# Designing an antibody Fv against a helix-turn-helix domain protein

Target, a helix-turn-helix domain protein: MKYNEILRKERKKRNIKVKDLAEVLNVKEDTYYKYEQGKNEPDLDTMIKLADYYNVSMDYISGRYEDKRNKDT

Starting Fv, with the heavy and light chains each numbered sequentially: VH: QVQLVQSGAEVKKPGSSVKVSCKASGYTFTRRLINWVRQAPGQGLEWMGRVYASVGYTDYAEKFKKRVTITADKSTSTAYMELSSLRSEDTAVYYCARVEGILLAPAYWGQGTLVTVSS VL: EIVLTQSPDFQSVTPKEKVTITCSANSALNIVYWYQQKPDQSPKLWVHGKKPADSGVPSRFSGSGSGTDFTLTINSLEAEDAATYYCHHDYKSQATFGGGTKVEIK

The predicted pose of the binder on its target:
Amino acid sequence: MKYNEILRKERKKRNIKVKDLAEVLNVKEDTYYKYEQGKNEPDLDTMIKLADYYNVSMDYISGRYEDKRNKDT
Amino acid sequence: QVQLVQSGAEVKKPGSSVKVSCKASGYTFTRRLINWVRQAPGQGLEWMGRVYASVGYTDYAEKFKKRVTITADKSTSTAYMELSSLRSEDTAVYYCARVEGILLAPAYWGQGTLVTVSS
Amino acid sequence: EIVLTQSPDFQSVTPKEKVTITCSANSALNIVYWYQQKPDQSPKLWVHGKKPADSGVPSRFSGSGSGTDFTLTINSLEAEDAATYYCHHDYKSQATFGGGTKVEIK
């Protein structure tokens, strides 16, 4: 699963509005939509903030999650 | 219950270094940003930098960038802030503070560590 | 670099009156956060954007503003509200605090 699909899944699972998430990330809503569409990649700072926001690992949110390759958690 | 417990007060001479520790408990240490903030006596809050322990990511305030090193030890759930080339104006209370994820802002603060720099 | 300028530096206010604290940024921001600090205590996250940060923060506190100008309001000052208040912002790889506003009971 790619990072953009993970971002959409986690937001929708929690019933979070793009408006509210974009506000705390200090980006425009359109910019955030492009992250979920895979058209723009978030920089490392933004990905870390999203991992913190969702309380998930960087390996998961970046799309590197694999059950048998669980590294340095 | 989220707790951040900092190391004790220190008295340092000018030109030396100090390393303040911040032991975290009550949450998954590697999943949260920890900020370092200081406050000189009678002065305001100054952001120094932060660390994300999972990948060792750091950001530093420009003012401190050349003198501060922020690290984390995942095995002990402890963050560190080391400030080098100390001067008298570095006398301050140093705080660690964990971000509250949904707010993306420092919400859980350590008790503070007084560092006094005197000759 | 984002710079947050708070005004006033200090105010002495009669109980039950309204307190207004301003925070001006040198660039447009979506949100600021407000912290309350009492003497010899760690800062506390008090207002996130427009609303109290949690149920422990009295409803008399609110935030407003957009763009470059943000305001913290205390509708009816209580004695326990005497403290220093800081605005805060986090953008990209930098965070900052305003210079603070000390509020005292007159």

All structures and binding outcomes here are computed predictions, and none comes from an assay.

1. Problem: Heavy L104, in CDR-H3, packs against target V24, L25, K49 and Y53. Would swapping the starting design for the heavy L104->N mutant improve predicted binding? Solution: No, a predicted setback, and the starting design remains the running best. The mutant has no reliable modelled pose, so its contacts are unknown. A polar amide is probably a poor substitute for leucine against this largely nonpolar patch.

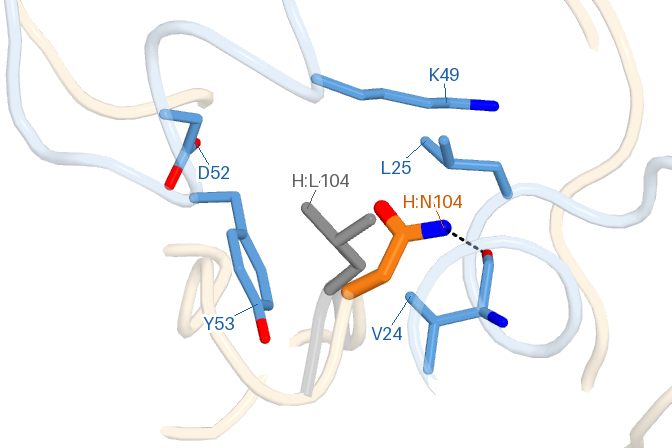
Heavy L104->N near target V24, L25, K49 and Y53, with the old side chain gray, the new one orange and target residues blue. In every panel, a dashed line is a polar contact in that particular model; a bond that most other predictions lack is treated as absent in the text.

2. Problem: Heavy Y52, in CDR-H2, rests on target I48 and M58. Evaluate heavy Y52->F: is the predicted binder better, worse or equivalent? Solution: Better in the prediction, and it becomes the running best. F52 touches the same residues, so the contacts alone do not explain the gain. Plausibly the ring does the useful work, and removing the hydroxyl avoids holding a polar group beside hydrophobic side chains.

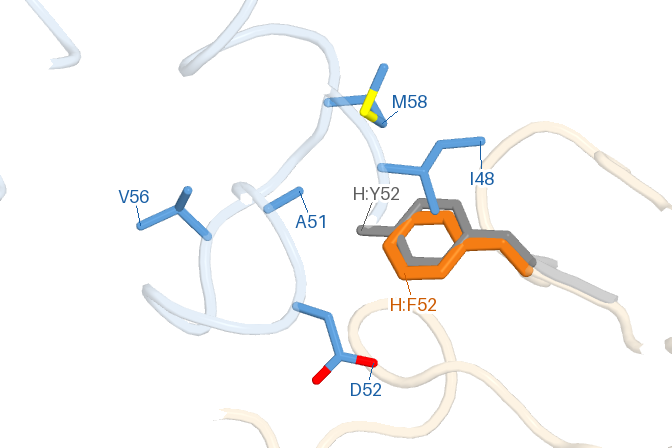
Heavy Y52->F with target I48, A51, D52, V56 and M58.

3. Problem: Light N30, in CDR-L1, hydrogen-bonds to the backbone of target A22 and V27, lies against target E23 and N26, and bonds to that N26 through its own backbone. What is the call on light N30->D: keep, cut or indifferent? Solution: Cut; predicted binding worsens sharply, and no trustworthy pose emerges. Aspartate has nearly the same shape but lacks the amide that donates hydrogen bonds to backbone carbonyls. That loss is the likely cause, perhaps compounded by a negative charge near target E23.

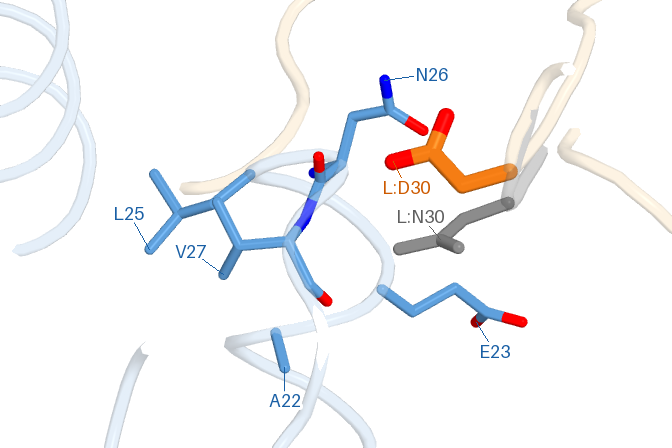
Light N30->D, overlaid on the running best's pose, with target A22, E23, N26 and V27.

4. Problem: Heavy R32 (CDR-H1) forms a salt bridge and a hydrogen bond with target D52 and touches target N55. Heavy R50 (CDR-H2) pairs with target D45, near the like charge of target K49. In CDR-H3, heavy V99 leans on target D52, and heavy L104 covers the patch around target V24 and Y53. With heavy R32->K, R50->N, V99->S and L104->Y, is the mutant predicted to hold on as well as before? Solution: No, it is expected to hold on far less well and is dropped. Its placement on the target is uncertain. Losing the charge at heavy 50 and crowding the leucine site with a ring are plausible causes, but the substitutions cannot be judged separately.

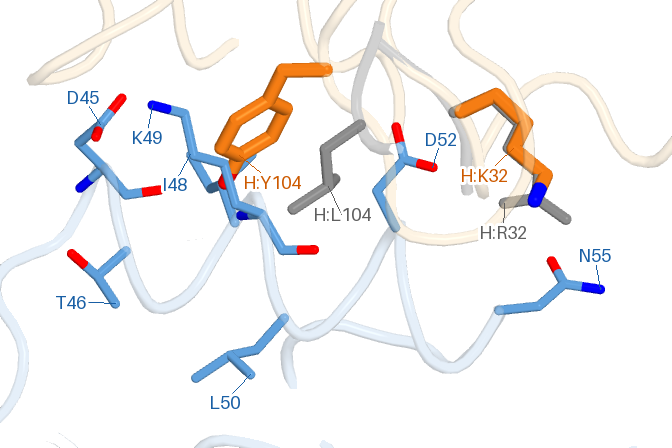
Heavy L104->Y and R32->K, overlaid on the running best's pose, with target K49, D52 and N55 among the residues drawn.

5. Problem: Heavy R31 (CDR-H1) hydrogen-bonds to the backbone of target N55 and packs against target N55 and V56. Heavy I102 (CDR-H3) only grazes target V24 and Y53. Would you expect heavy R31->L with I102->P to help engagement? Solution: Yes, it should help, and both enter the running best. L31 gives up the hydrogen bond but extends its packing to target S57, while P102 remains peripheral. Leucine may fit this loop better, or proline may steady CDR-H3; neither is tested alone.

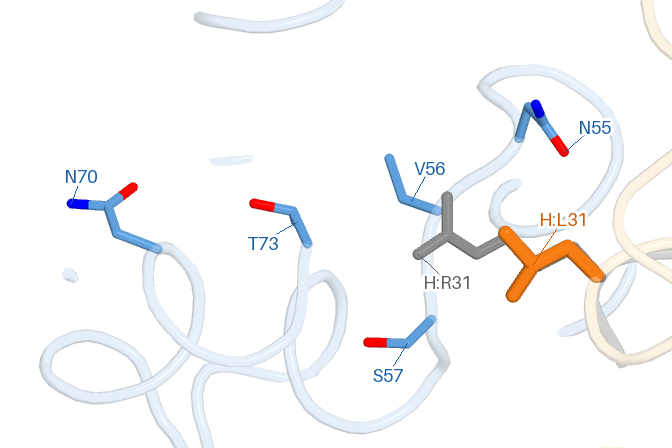
Heavy R31->L beside target N55, V56 and S57.

6. Problem: Heavy S54 (CDR-H2) brushes target M58, and light Y33 (CDR-L1) brushes target V24. Would swapping the running best for the mutant with heavy S54->L and light Y33->F improve predicted binding? Solution: No, a large predicted setback, so neither is kept. L54 now packs against target S57, and F33 makes no lasting contact with the target. These modest changes do not explain so large a drop. Leucine may strain the CDR-H2 turn, or the tyrosine hydroxyl may support the antibody's own structure.

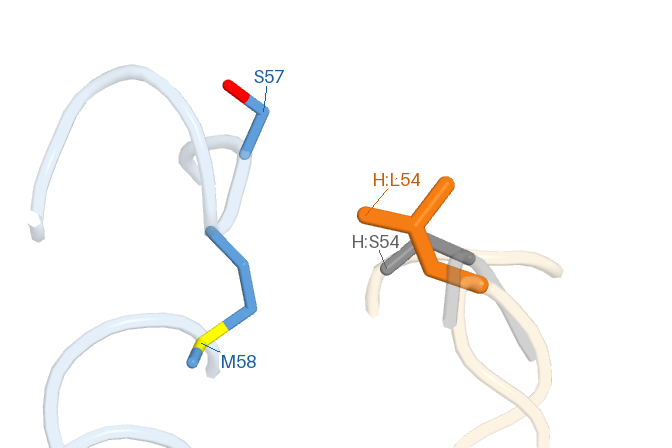
Heavy S54->L beside target S57 and M58.

7. Problem: Heavy R32 salt-bridges target D52, hydrogen-bonds to its backbone and touches target N55. Evaluate heavy R32->K by itself: is the predicted binder better, worse or equivalent? Solution: Better by prediction, and K32 joins the running best. Lysine preserves both interactions with target D52 and sheds the packing on target N55. Its slimmer tip may reach the carboxylate more comfortably, although the contacts show no obvious gain. This substitution was also in mutant 4, which shows how a group can conceal a useful member.

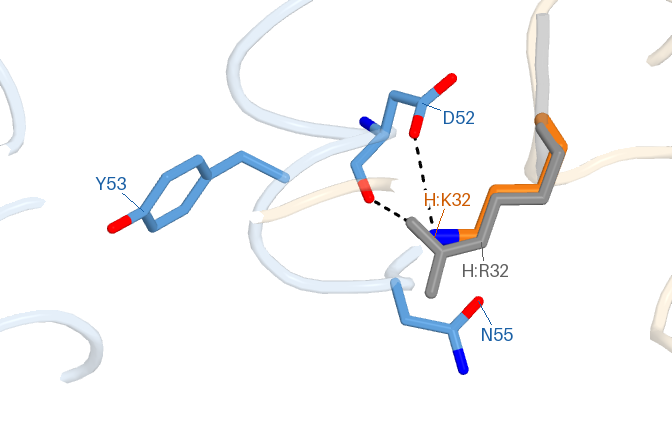
Heavy R32->K with target D52, Y53 and N55.

8. Problem: Heavy V55, in CDR-H2, sits against target M58. What is the call on heavy V55->S: keep, cut or indifferent? Solution: Cut; predicted binding worsens. S55 leaves target M58 and only skims target I48. In this version of the loop, valine probably supplies nonpolar cover for the methionine that a small hydroxyl side chain cannot.

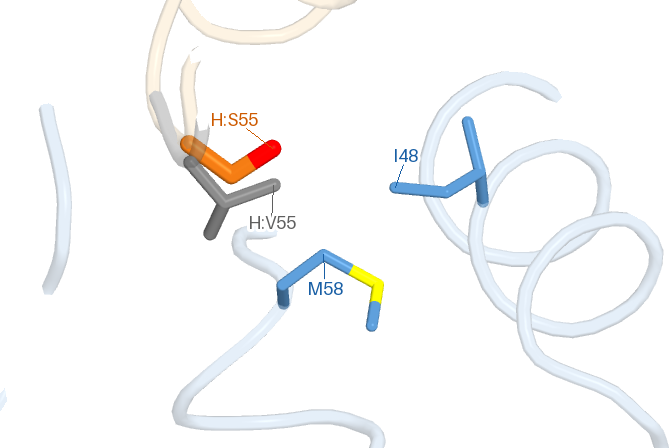
Heavy V55->S with target I48 and M58.

9. Problem: Heavy K32 pairs with target D52, heavy R50 with target D45, and light D90 (CDR-L3) with target K49. Heavy D59 (CDR-H2) lies near the like charge of target D45. With heavy K32->R, R50->Y, D59->Y and light D90->E, is the mutant predicted to hold on as well as before? Solution: No, its modelled hold is much weaker, and the running best stands. R32 and E90 retain their salt bridges, and R32 touches target N55 again. Y50 offers target D45 only a hydrogen bond, Y59 has no stable target contact, and packing on target D52 passes from heavy V99 to heavy L33. Likely contributors are the lost salt bridge at heavy 50 and the reversal of the gain in mutant 7. Removing the like charge at heavy 59 does not rescue the combination.

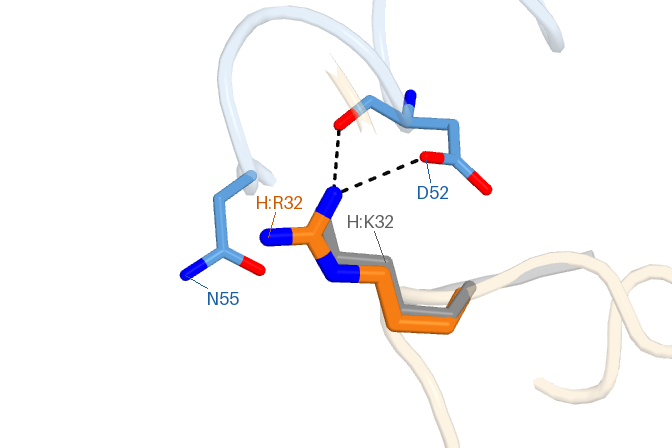
Heavy K32->R beside target D52 and N55.

10. Problem: Heavy L31 lies along target N55, V56 and S57, while light S93 (CDR-L3) scarcely reaches target D45. Would you expect heavy L31->A with light S93->Y to help engagement? Solution: No, it should hinder engagement, and both are set aside. A31 no longer reaches target S57. Y93 packs against target D45 and hydrogen-bonds to it through its own backbone. Light K92 gains packing on target D43 and a hydrogen bond to target T46, but light Y91 loses target N26. The new contacts apparently fail to repay the shorter side chain at heavy 31, a shift in CDR-L3, or both.

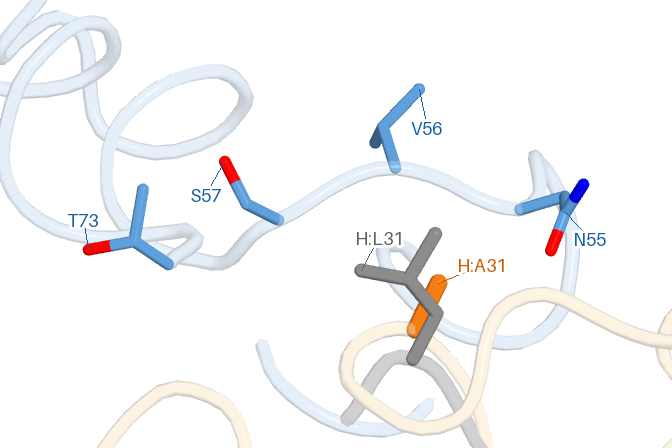
Heavy L31->A beside target N55, V56 and S57.

11. Problem: Heavy K32 and R50 pair with target D52 and D45, heavy L104 covers the patch around target V24 and Y53, and light N30 bonds to the backbone of target A22 and V27. Would swapping the running best for the mutant with heavy K32->R, R50->Y, L104->I and light N30->T improve predicted binding? Solution: No, a severe predicted setback, and it is discarded. No dependable pose is available to inspect. Threonine lacks asparagine's amide, isoleucine branches closer to the backbone than leucine, and tyrosine has no positive charge for target D45. Any of these could matter, as could the return to arginine at heavy 32.

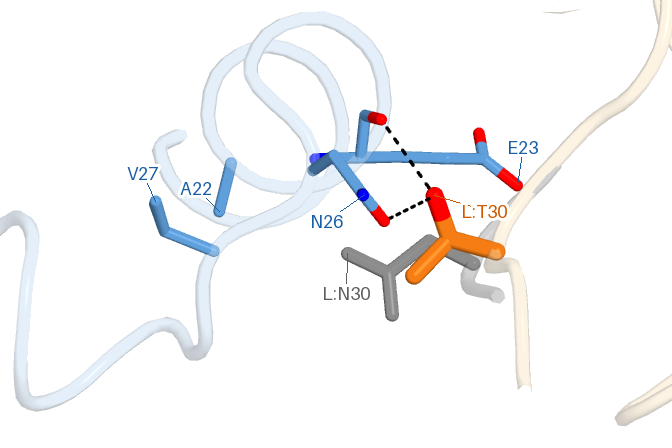
Light N30->T with target A22, E23, N26 and V27.

12. Problem: In CDR-H2, heavy F52 contacts target I48 and M58, and heavy Y57 contacts target L44 and I48. In CDR-H3, heavy P102 grazes target V24 and Y53, and heavy L103 grazes that same V24. Evaluate heavy F52->Y, Y57->L, P102->N and L103->V together: is the predicted binder better, worse or equivalent? Solution: Much worse in the prediction, so none carries forward. Each new residue keeps its predecessor's partners, and only heavy V99 loses its packing on target D52, which leaves the size of the drop largely unexplained. Restoring the hydroxyl at heavy 52 undoes the gain in mutant 2, and the other substitutions may loosen the fit or the loop.

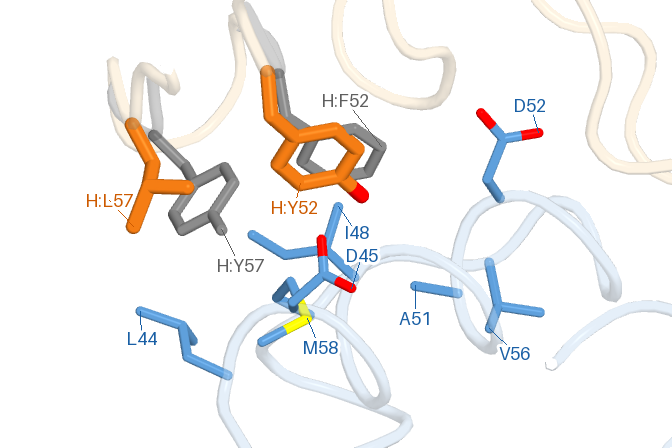
Heavy F52->Y and Y57->L with target L44, I48 and M58 among the residues drawn.

13. Problem: Light D90 forms a salt bridge with target K49. What is the call on light D90->F: keep, cut or indifferent? Solution: Cut; predicted binding falls steeply. F90 makes only glancing contact with target K49, and a new hydrogen bond from heavy Y57 to target D45 does not compensate. A bulky nonpolar ring probably fits badly here and leaves the lysine without a polar partner at this position.

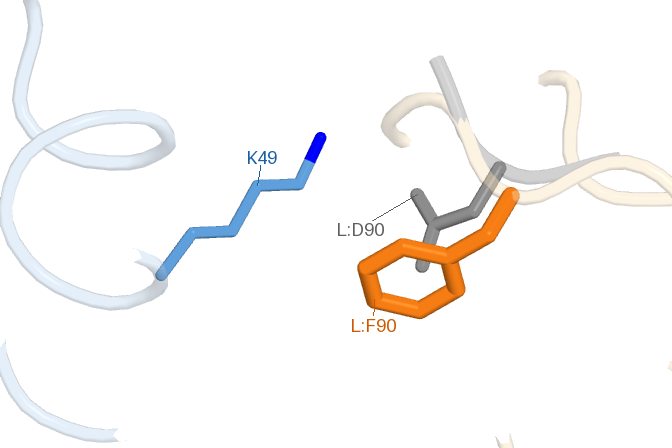
Light D90->F beside target K49.

14. Problem: Heavy P102 skims target V24 and Y53, which heavy L104 packs against along with target L25 and K49. Light L29 (CDR-L1) brushes target N26, and light Y91 (CDR-L3) rests on it. With heavy P102->Y, L104->H and light L29->P, Y91->N, is the mutant predicted to hold on as well as before? Solution: No, it is expected to hold on far more weakly and is rejected. The complex has no well-defined pose. Histidine's polar ring may suit the leucine site poorly, consistent with mutant 1. Proline could also distort CDR-L1 next to light N30, and asparagine removes the ring that covered target N26.

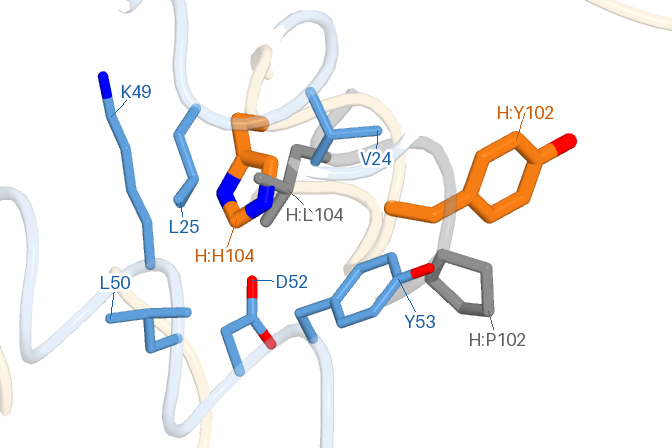
Heavy L104->H and P102->Y with target V24, L25, K49 and Y53 among the residues drawn.

15. Problem: Heavy S54 brushes target M58, and heavy V55 packs against it. Light H48, in the framework, has no regular target contact, and light D90 salt-bridges target K49. Would you expect heavy S54->G, V55->S and light H48->S, D90->N to help engagement? Solution: Yes, it should help, and all four enter the running best. G54 and S48 make no steady contact with the target, S55 skims target I48, and light H89 loses its packing on target N26. N90 trades the salt bridge for a hydrogen bond from its own backbone to target K49, so a charge here appears dispensable, and bulk may have been the trouble in mutant 13. The contacts do not explain the gain. Since heavy V55->S is unfavorable alone, its companions presumably offset or change its effect, perhaps through glycine relaxing the turn.

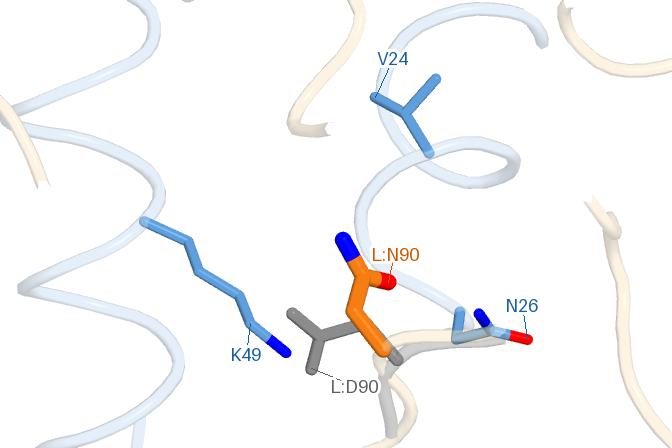
Light D90->N with target V24, N26 and K49.

Mutant 15 is the best design overall, with a confidently modelled interface and predicted binding far better than at the start. It carries heavy R31->L, R32->K, Y52->F, S54->G, V55->S and I102->P, plus light H48->S and D90->N.

Final design: VH: QVQLVQSGAEVKKPGSSVKVSCKASGYTFTLKLINWVRQAPGQGLEWMGRVFAGSGYTDYAEKFKKRVTITADKSTSTAYMELSSLRSEDTAVYYCARVEGPLLAPAYWGQGTLVTVSS VL: EIVLTQSPDFQSVTPKEKVTITCSANSALNIVYWYQQKPDQSPKLWVSGKKPADSGVPSRFSGSGSGTDFTLTINSLEAEDAATYYCHHNYKSQATFGGGTKVEIK

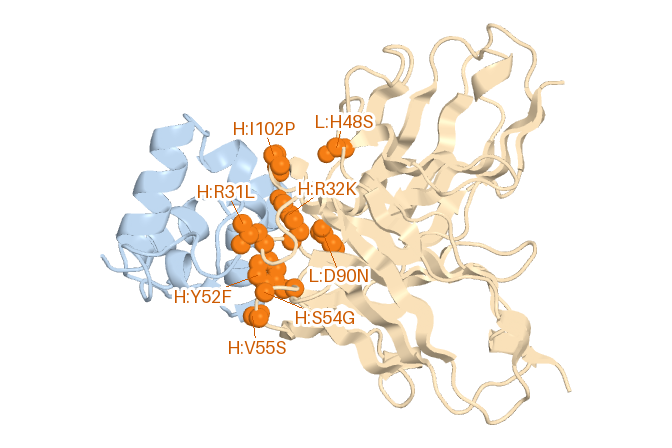
The whole final complex, with the target pale blue, the binder pale orange and side chains that differ from the start as orange spheres.

For this target, the predictions favor nonpolar cover on two helical patches. Heavy L104 meets target V24, L25, K49 and Y53, and every mutant replacing it fares worse, although only asparagine is tested alone. Heavy F52, L33 and Y57 surround target I48, with F52 also reaching target A51, D52 and M58. Phenylalanine is preferred to tyrosine at heavy 52. Leucine at heavy 31 lines the loop from target N55 to S57, though its benefit is never isolated.

The predictions also favor positive partners for the target's aspartates: lysine at heavy 32 for D52 and, on evidence from combined substitutions only, arginine at heavy 50 for D45. The target backbone at A22 and V27 is best served by the neutral amide of light N30, with light Y91 covering target N26. Near target K49, a compact polar residue at light 90 appears sufficient.

They argue against an acid at light 30, a large nonpolar ring at light 90, polar or ring side chains at heavy 104, and serine at heavy 55 as a lone change. Extra contacts do not by themselves ensure better predicted binding.